Substitutions in a minibinder against a PilZ domain-containing protein

The target is a PilZ domain-containing protein from Sphingomonas.

Target sequence: MSVQPIDAHEQRANLRLTLHAEGRLSEPYAGQHGIELLDISSTGARISTYRRFHTGQTLYLTVDQLRSIKCEVRWSRPGEVGVAFERPLHVAILEHLAAAHRT

Starting binder sequence: SREEREEDIKSVLELFAEFVKSGKASRRALELYLAYLEYAEETARRSESEELKRLYEELKRAVEEAMA

Computed backbone of the complex, before any changes:
């Protein structure tokens, strides 16, 4: 089975923005890497990167002036990684990103 | 930690204020920034960081002026 859609009730409760924003990912005790943010919600993000990561690995995401956001790798595949944030982002942050990075 | 949360809030407050002052924030965005100020209010009030308190008041003033 391919991708399972999120339940309709959950989708209405979660805003997910499609955008193309430059950012950086960093690993503890390793360097930072330039990346492109593909989409983001209050709970996670999908990121374009040539690096591969392990499920459960801790990463820090930086977009704009936002301080490094702690996240956990949910999946990794060639060219792309999906992460979940340790703490949900406030909706005002999502609206700001939508306004600042409209595609 | 408390320090990490306060640093996160500082960066967000600064980002929002910059956007408001640029004149690009829609009415909807301004309303959401007010909601963020409510979210951050207790943290700013309790904080020992004068910078956090200053950034809180700066965003509040900027939003109020933009909505006037």
């Amino acid at each position: 089975m391919s991708v399972q859609p999120i339940d309709a009730h959950e989708q209405r409760a979660n805003l997910r923005l499609t955008l193309h924003a430059e950012g950086r990912l960093s690993e503890p005790y390793a360097g930072q890497h330039g990346i492109e943010l593909l989409d983001i919600s209050s709970t996670g993000a999908r990121i374009s990167t040539y690096r591969r990561f392990h499920t459960g690995q801790t990463l820090y995401l930086t977009v704009d002036q936002l301080r490094s956001i702690k996240c956990e790798v949910r999946w990794s595949r060639p060219g792309e990684v999906g992460v979940a944030f340790e703490r949900p982002l406030h909706v005002a942050i999502l609206e700001h990103l939508a306004a600042a990075h409209r595609t | 930690s408390r320090e990490e949360r306060e640093e996160d809030i500082k960066s967000v407050l600064e980002l929002f204020a910059e956007f408001v002052k640029s004149g690009k924030a829609s009415r909807r965005a301004l309303e959401l920034y007010l909601a963020y100020l409510e979210y951050a209010e207790e943290t700013a009030r309790r904080s020992e960081s004068e910078e956090l308190k200053r950034l809180y008041e700066e965003l509040k003033r900027a939003v109020e002026e933009a909505m006037a």

All structures and binding outcomes described here are computational predictions, and none comes from an experiment.

The first mutant combines L15G and A44V. Binder Leu15, in helix 1, rests against target Gln65, Leu66 and His96, while Ala44, in helix 2, makes no lasting contact. With the starting design as the baseline, the pair raises predicted affinity. Gly15 only grazes Gln65 and His96, and Val44 stays off the target, so the contacts do not explain the gain. Both substitutions enter the baseline.

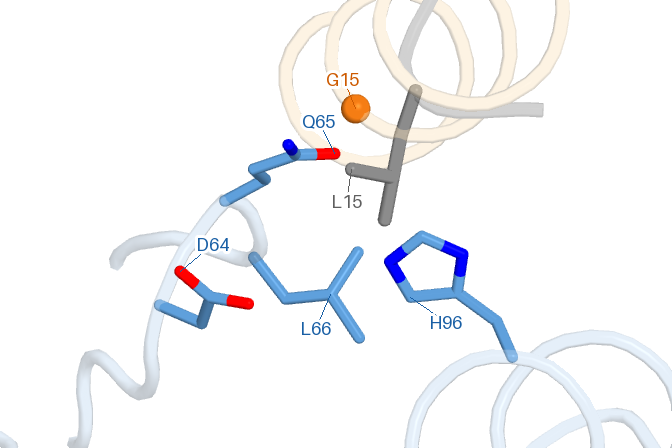
L15G beside target Asp64, Gln65, Leu66 and His96, with the old side chain in gray, the new residue in orange and the target's residues in blue. Dashes in these pictures mark polar contacts in a single prediction; some don't hold up in repeat predictions, and the text doesn't count them.

V12L lengthens a helix 1 side chain that touches target Leu66 and Ile93. The mutant is thought to be less able to bind, and Val12 stays. Leucine reaches the same two residues, which suggests that this hydrophobic spot suits the smaller, beta-branched valine.

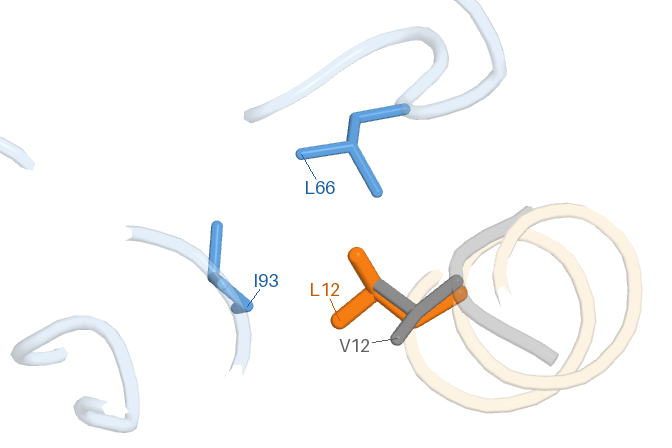
V12L with target Leu66 and Ile93.

F19Y adds a hydroxyl to the helix 1 ring that lies on target His96, Ala99 and Ala100. Against the baseline, it is predicted to give a poorer binder. Tyr19 keeps only the His96 contact, perhaps because a polar tip is poorly accommodated beside the two alanines.

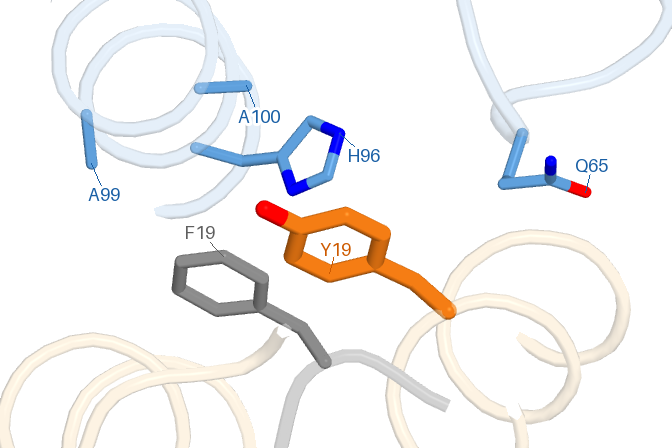
F19Y with target Gln65, His96, Ala99 and Ala100.

G15L and F19G together restore leucine where glycine skims target Gln65 and His96, and remove the ring from His96, Ala99 and Ala100. By the model's reckoning, this mutant binds more weakly than the baseline. Leu15 regains its original partners, but Gly19 hardly reaches His96. The lost packing and glycine's low helix propensity may contribute, although neither substitution is tested alone.

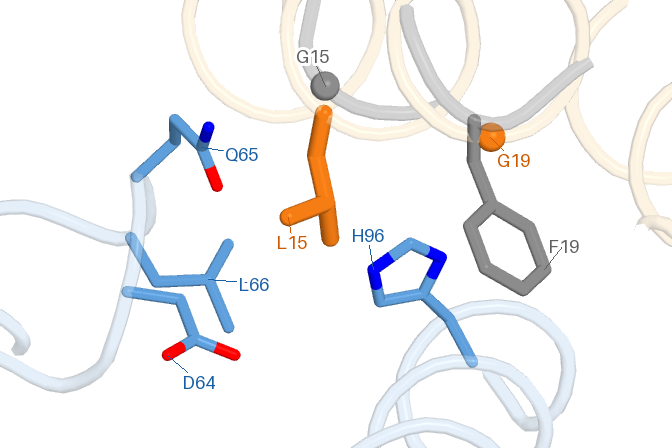
G15L and F19G with target Asp64, Gln65, Leu66 and His96, the old binder superposed on the new pose.

R28N replaces the helix 2 arginine that forms a salt bridge with target Glu95. Computed affinity turns out lower. Asn28 has no persistent partner on the target, and is probably too short, as well as lacking the charge, to take over the arginine's role.

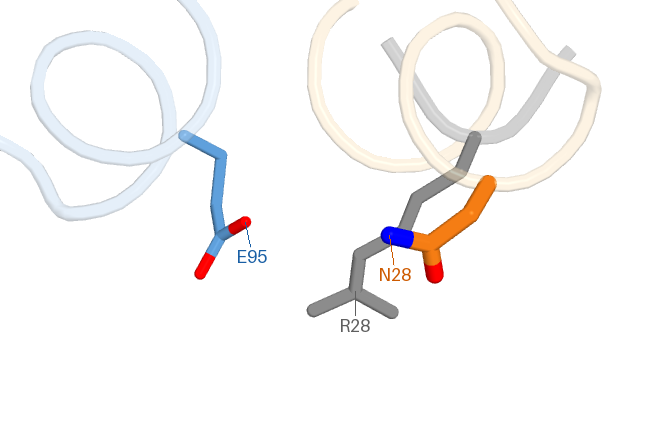
R28N with target Glu95.

E18R and Y39P alter one residue in each helix: binder Glu18 brushes target Gln65, and binder Tyr39 leans on target His90. Compared with the baseline, predicted binding is worse. The binder adopts a different pose, with Arg18 hydrogen-bonded to the Gln65 backbone and Pro39 against target Pro5. Proline may distort helix 2, but its effect cannot be separated from the arginine's.

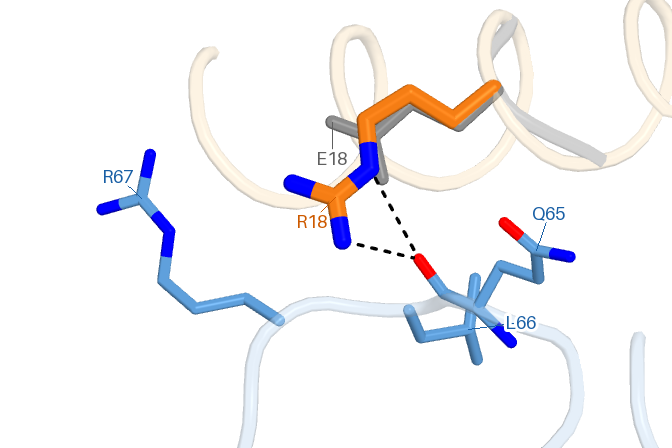
E18R with target Gln65, Leu66 and Arg67, the old binder superposed on the new pose.

Y33H changes the helix 2 tyrosine that hydrogen-bonds to target His96. Relative to the baseline, it sharply lowers predicted affinity. The binder can no longer be placed reliably, so its new contacts are unknown. Histidine can form hydrogen bonds, but may be too short to reproduce this one.

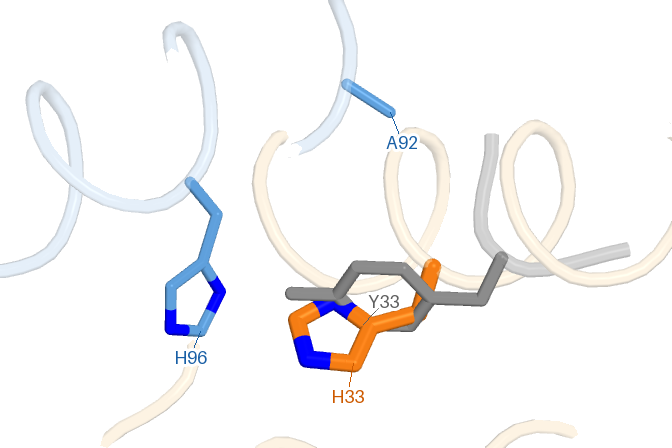
Y33H with target Ala92 and His96.

E18S and Y33R exchange the same tyrosine, along with the binder glutamate at the edge of target Gln65. The mutant is expected to be far less able to bind. No trustworthy pose emerges here either. Read alongside Y33H, this suggests that polar groups cannot replace the tyrosine's ring and hydroxyl, though Ser18 may share the cost.

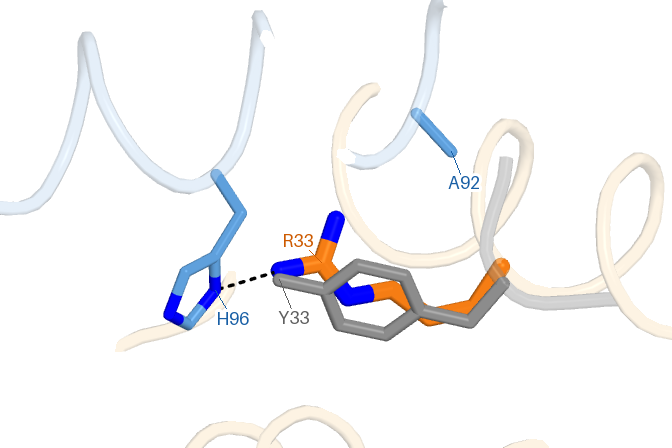
Y33R with target Ala92 and His96.

A29L enlarges a helix 2 alanine that has no consistent contact with the target. Against the baseline, it is predicted to make a far better binder. Leu29 settles against target Glu95 and His96, and binder Arg5 gains packing with target Arg87. The leucine probably fills unused space against the target helix, burying more nonpolar surface. A29L joins the baseline.

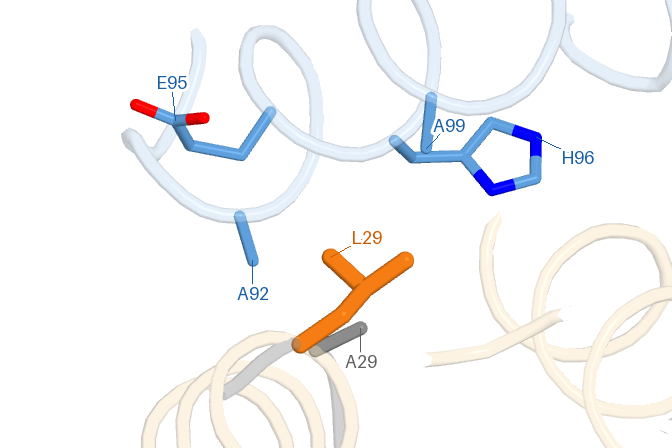
A29L with target Ala92, Glu95, His96 and Ala99.

L29R and L32Y replace two helix 2 leucines, the first touching target Glu95 and His96 and the second Ala92 and Glu95. The model rates this mutant a much weaker binder than the baseline. Its placement on the target is uncertain. Burying a charge or forcing in a larger ring could each disrupt a closely fitted patch.

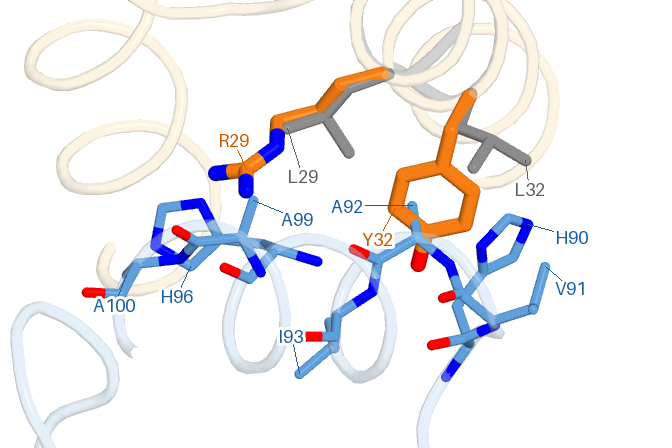
L32Y and L29R superposed on the earlier design's pose, with target His90, Val91, Ala92, Ile93, His96, Ala99 and Ala100.

E18L and R28E change binder Glu18, which in this baseline hydrogen-bonds to target Gln65, and binder Arg28, which pairs with target Glu95. Predicted affinity comes out about the same, and neither is adopted. Leu18 lies against Gln65, while Glu28 makes no stable contact. Given the cost of R28N, either the new packing offsets the lost salt bridge or that bridge may matter less once Leu29 is present.

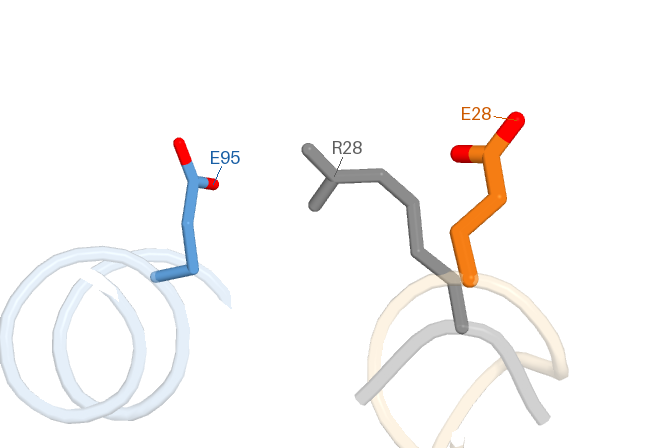
R28E with target Glu95.

F16N and L29K put polar side chains in place of binder Phe16, which sits on target Ala92, Ile93 and His96, and binder Leu29, which meets Glu95 and His96. The computed comparison with the baseline is far worse. No dependable bound arrangement is found. Both substitutions strip hydrophobic surface from around His96, a plausible cause that cannot be apportioned between them.

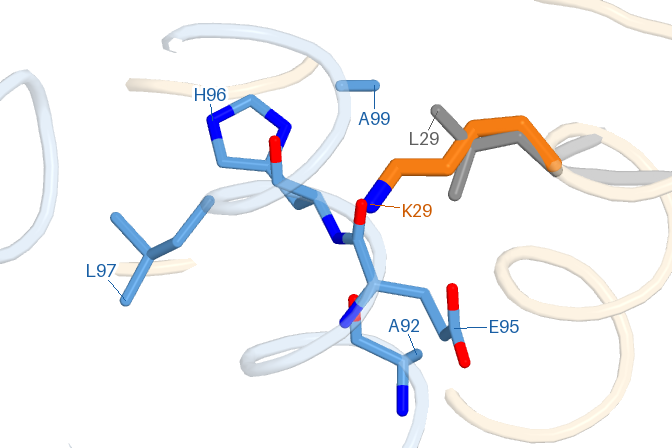
L29K superposed on the earlier design's pose, with target Ala92, Glu95, His96, Leu97 and Ala99.

E4Y, D8I and V12R run along helix 1. Binder Glu4 forms a salt bridge with target Lys70 and lies near the like-charged Glu86; binder Asp8 touches target Ile69 and pairs with Arg87; binder Val12 contacts target Leu66 and Ile93. Together the substitutions greatly lower modelled affinity. The binder docks differently, with Tyr4 grazing target Arg77, Ile8 against target Arg77 and Pro78, and Arg12 touching target Leu38 and pairing with Glu80. A charge at the hydrophobic position 12 and the loss of the acidic side chains may both disfavor the earlier pose.

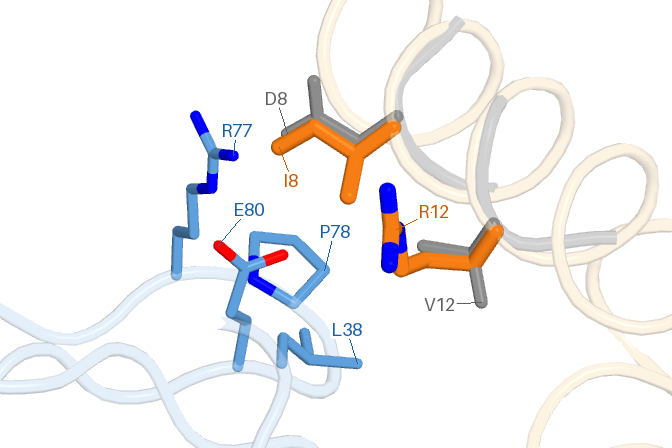
V12R and D8I with target Leu38, Arg77, Pro78 and Glu80, the old binder superposed on the new pose.

F19A trims away the binder ring that covers target His96, Ala99 and Ala100. The mutant is thought to be about as able to bind as the baseline, which keeps Phe19. Ala19 scarcely meets His96, and binder Leu29 also loses that contact, so the contacts do not account for the tolerance. The ring seems dispensable in this background. Alanine avoids tyrosine's hydroxyl and glycine's flexibility, though those were tried before Leu29 was present.

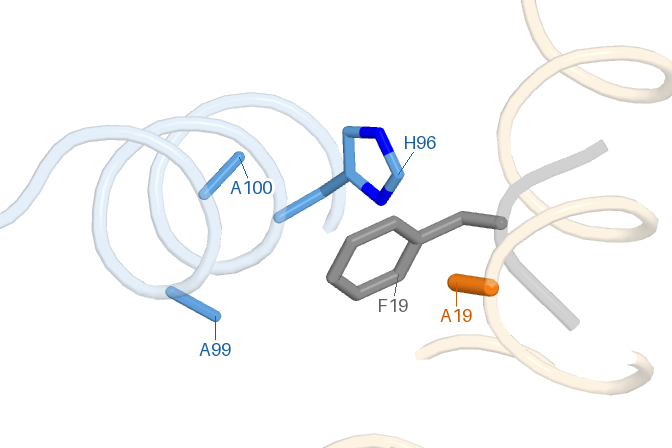
F19A with target His96, Ala99 and Ala100.

F16I swaps the helix 1 ring on target Ala92, Ile93 and His96 for a branched aliphatic side chain. Against the baseline, the prediction is a poorer binder. Ile16 makes no sustained contact, and binder Arg5 and Ser11 lose touch with target Arg87 and Arg67, respectively. Hydrophobicity alone appears insufficient, and the position probably needs phenylalanine's reach and flat face.

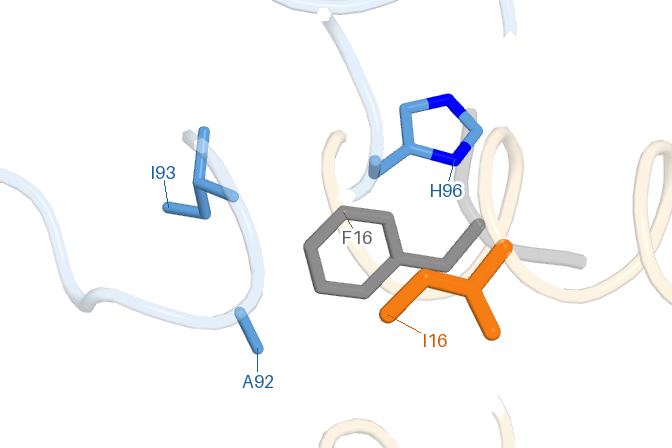
F16I with target Ala92, Ile93 and His96.

Y39H places a smaller ring where binder Tyr39 meets target His90. By the model's estimate, the mutant is about as good a binder as the baseline, and Tyr39 is retained. His39 still lies against His90, suggesting that either aromatic side chain can supply this contact.

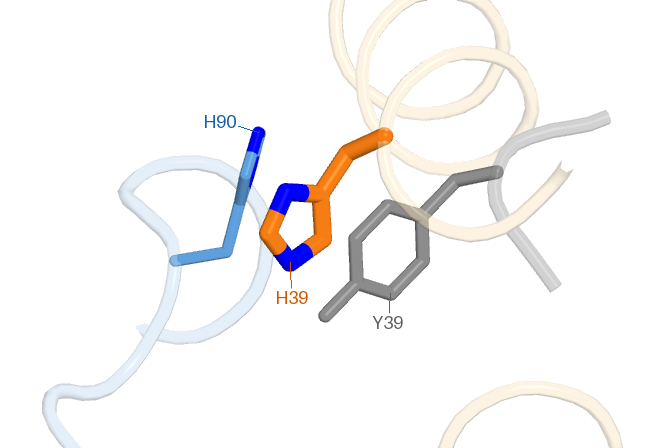
Y39H with target His90.

E14R, G15L and E18Q alter the part of helix 1 that faces a target loop. Binder Glu14 forms a salt bridge with target Arg67, Gly15 lightly touches target Gln65 and His96, and Glu18 hydrogen-bonds to Gln65. Predicted affinity turns out higher, and all three are carried forward. In a shifted pose, Arg14 has no regular contact, Gln18 only brushes Gln65, and Leu15 fits against target Asp64, Leu66 and His96. Target Arg67 now packs with binder Glu7 and forms a salt bridge with binder Asp8. Binder Glu4 and Arg5 leave their like-charged target neighbors, Glu86 and Arg87, at the cost of Arg5's packing. Fuller packing at position 15 and reduced repulsion may both help, but leucine cannot take sole credit, since earlier mutants fare better on losing it and worse on regaining it.

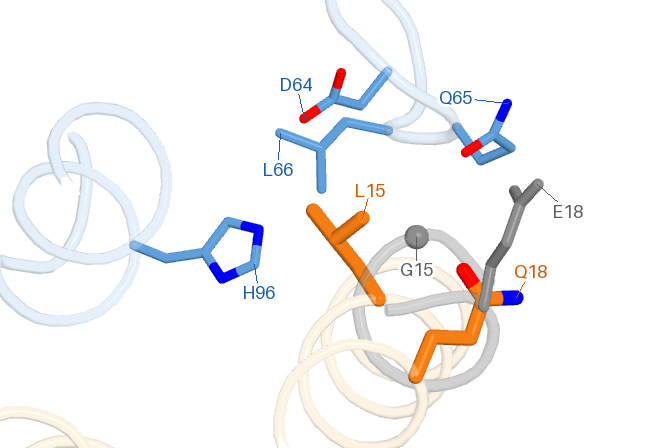
G15L and E18Q with target Asp64, Gln65, Leu66 and His96.

R28M and Y36H change helix 2, where Arg28 pairs with target Glu95 and Tyr36 rests on target His90 and Ala92. With the baseline as reference, computed binding is far worse. The pose shifts: Met28 just reaches target Ala99, and His36 keeps Ala92 and hydrogen-bonds to Glu95 but leaves His90. Binder Val12 picks up His90 and Ala92, Phe19 replaces Leu15 against target Asp64, and binder Glu7 and Asp8 lose target Arg67. The new contacts apparently fail to compensate for the lost salt bridges and packing, and either substitution could be responsible.

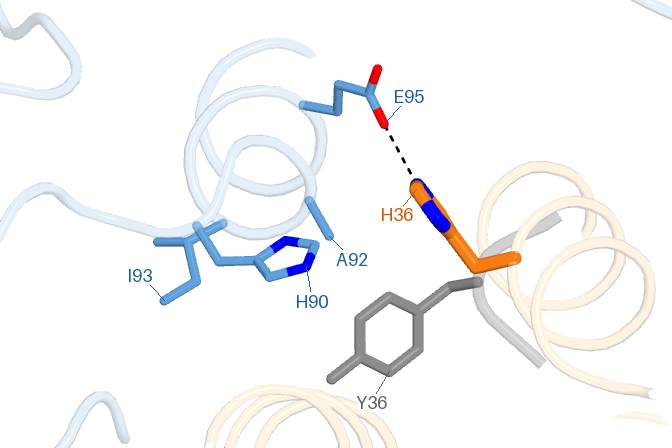
Y36H with target His90, Ala92, Ile93 and Glu95.

The best design overall carries E14R, E18Q, A29L and A44V, with position 15 back at its original leucine. It has a confidently modelled interface and is predicted to bind far better than the starting design.

Final binder sequence: SREEREEDIKSVLRLFAQFVKSGKASRRLLELYLAYLEYAEETVRRSESEELKRLYEELKRAVEEAMA

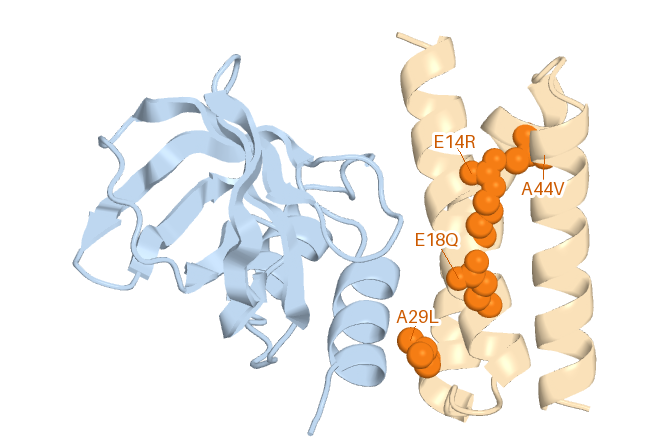
The whole final complex, with the target in pale blue, the binder in pale orange and the side chains that differ from the start as orange spheres.

For this target, the predictions favor a binder that covers the helix from Ala92 to His96 with well-fitted hydrophobic and aromatic side chains. Single substitutions give the clearest support to four binder residues: Leu29 against target Glu95 and His96, Tyr33 hydrogen-bonded to His96, Phe16 across Ala92, Ile93 and His96, and a compact Val12 against Leu66 and Ile93. Binder Leu32 and Tyr36 also appear worth keeping, although the evidence comes only from double mutants.

Around this core, the preferences depend more on context. The best model places binder Leu15 against the target loop and binder Asp8 opposite target Arg67, and it pairs binder Arg28 with target Glu95, a bridge that is not always needed. Binder position 19 accepts phenylalanine or alanine when Leu29 is present, and position 39 accepts tyrosine or histidine. The predictions disfavor leucine at 12, isoleucine at 16, tyrosine at 19, asparagine at 28 and histidine at 33, as well as combinations that put a charge at 12, 29 or 33, glycine at 19 or proline at 39.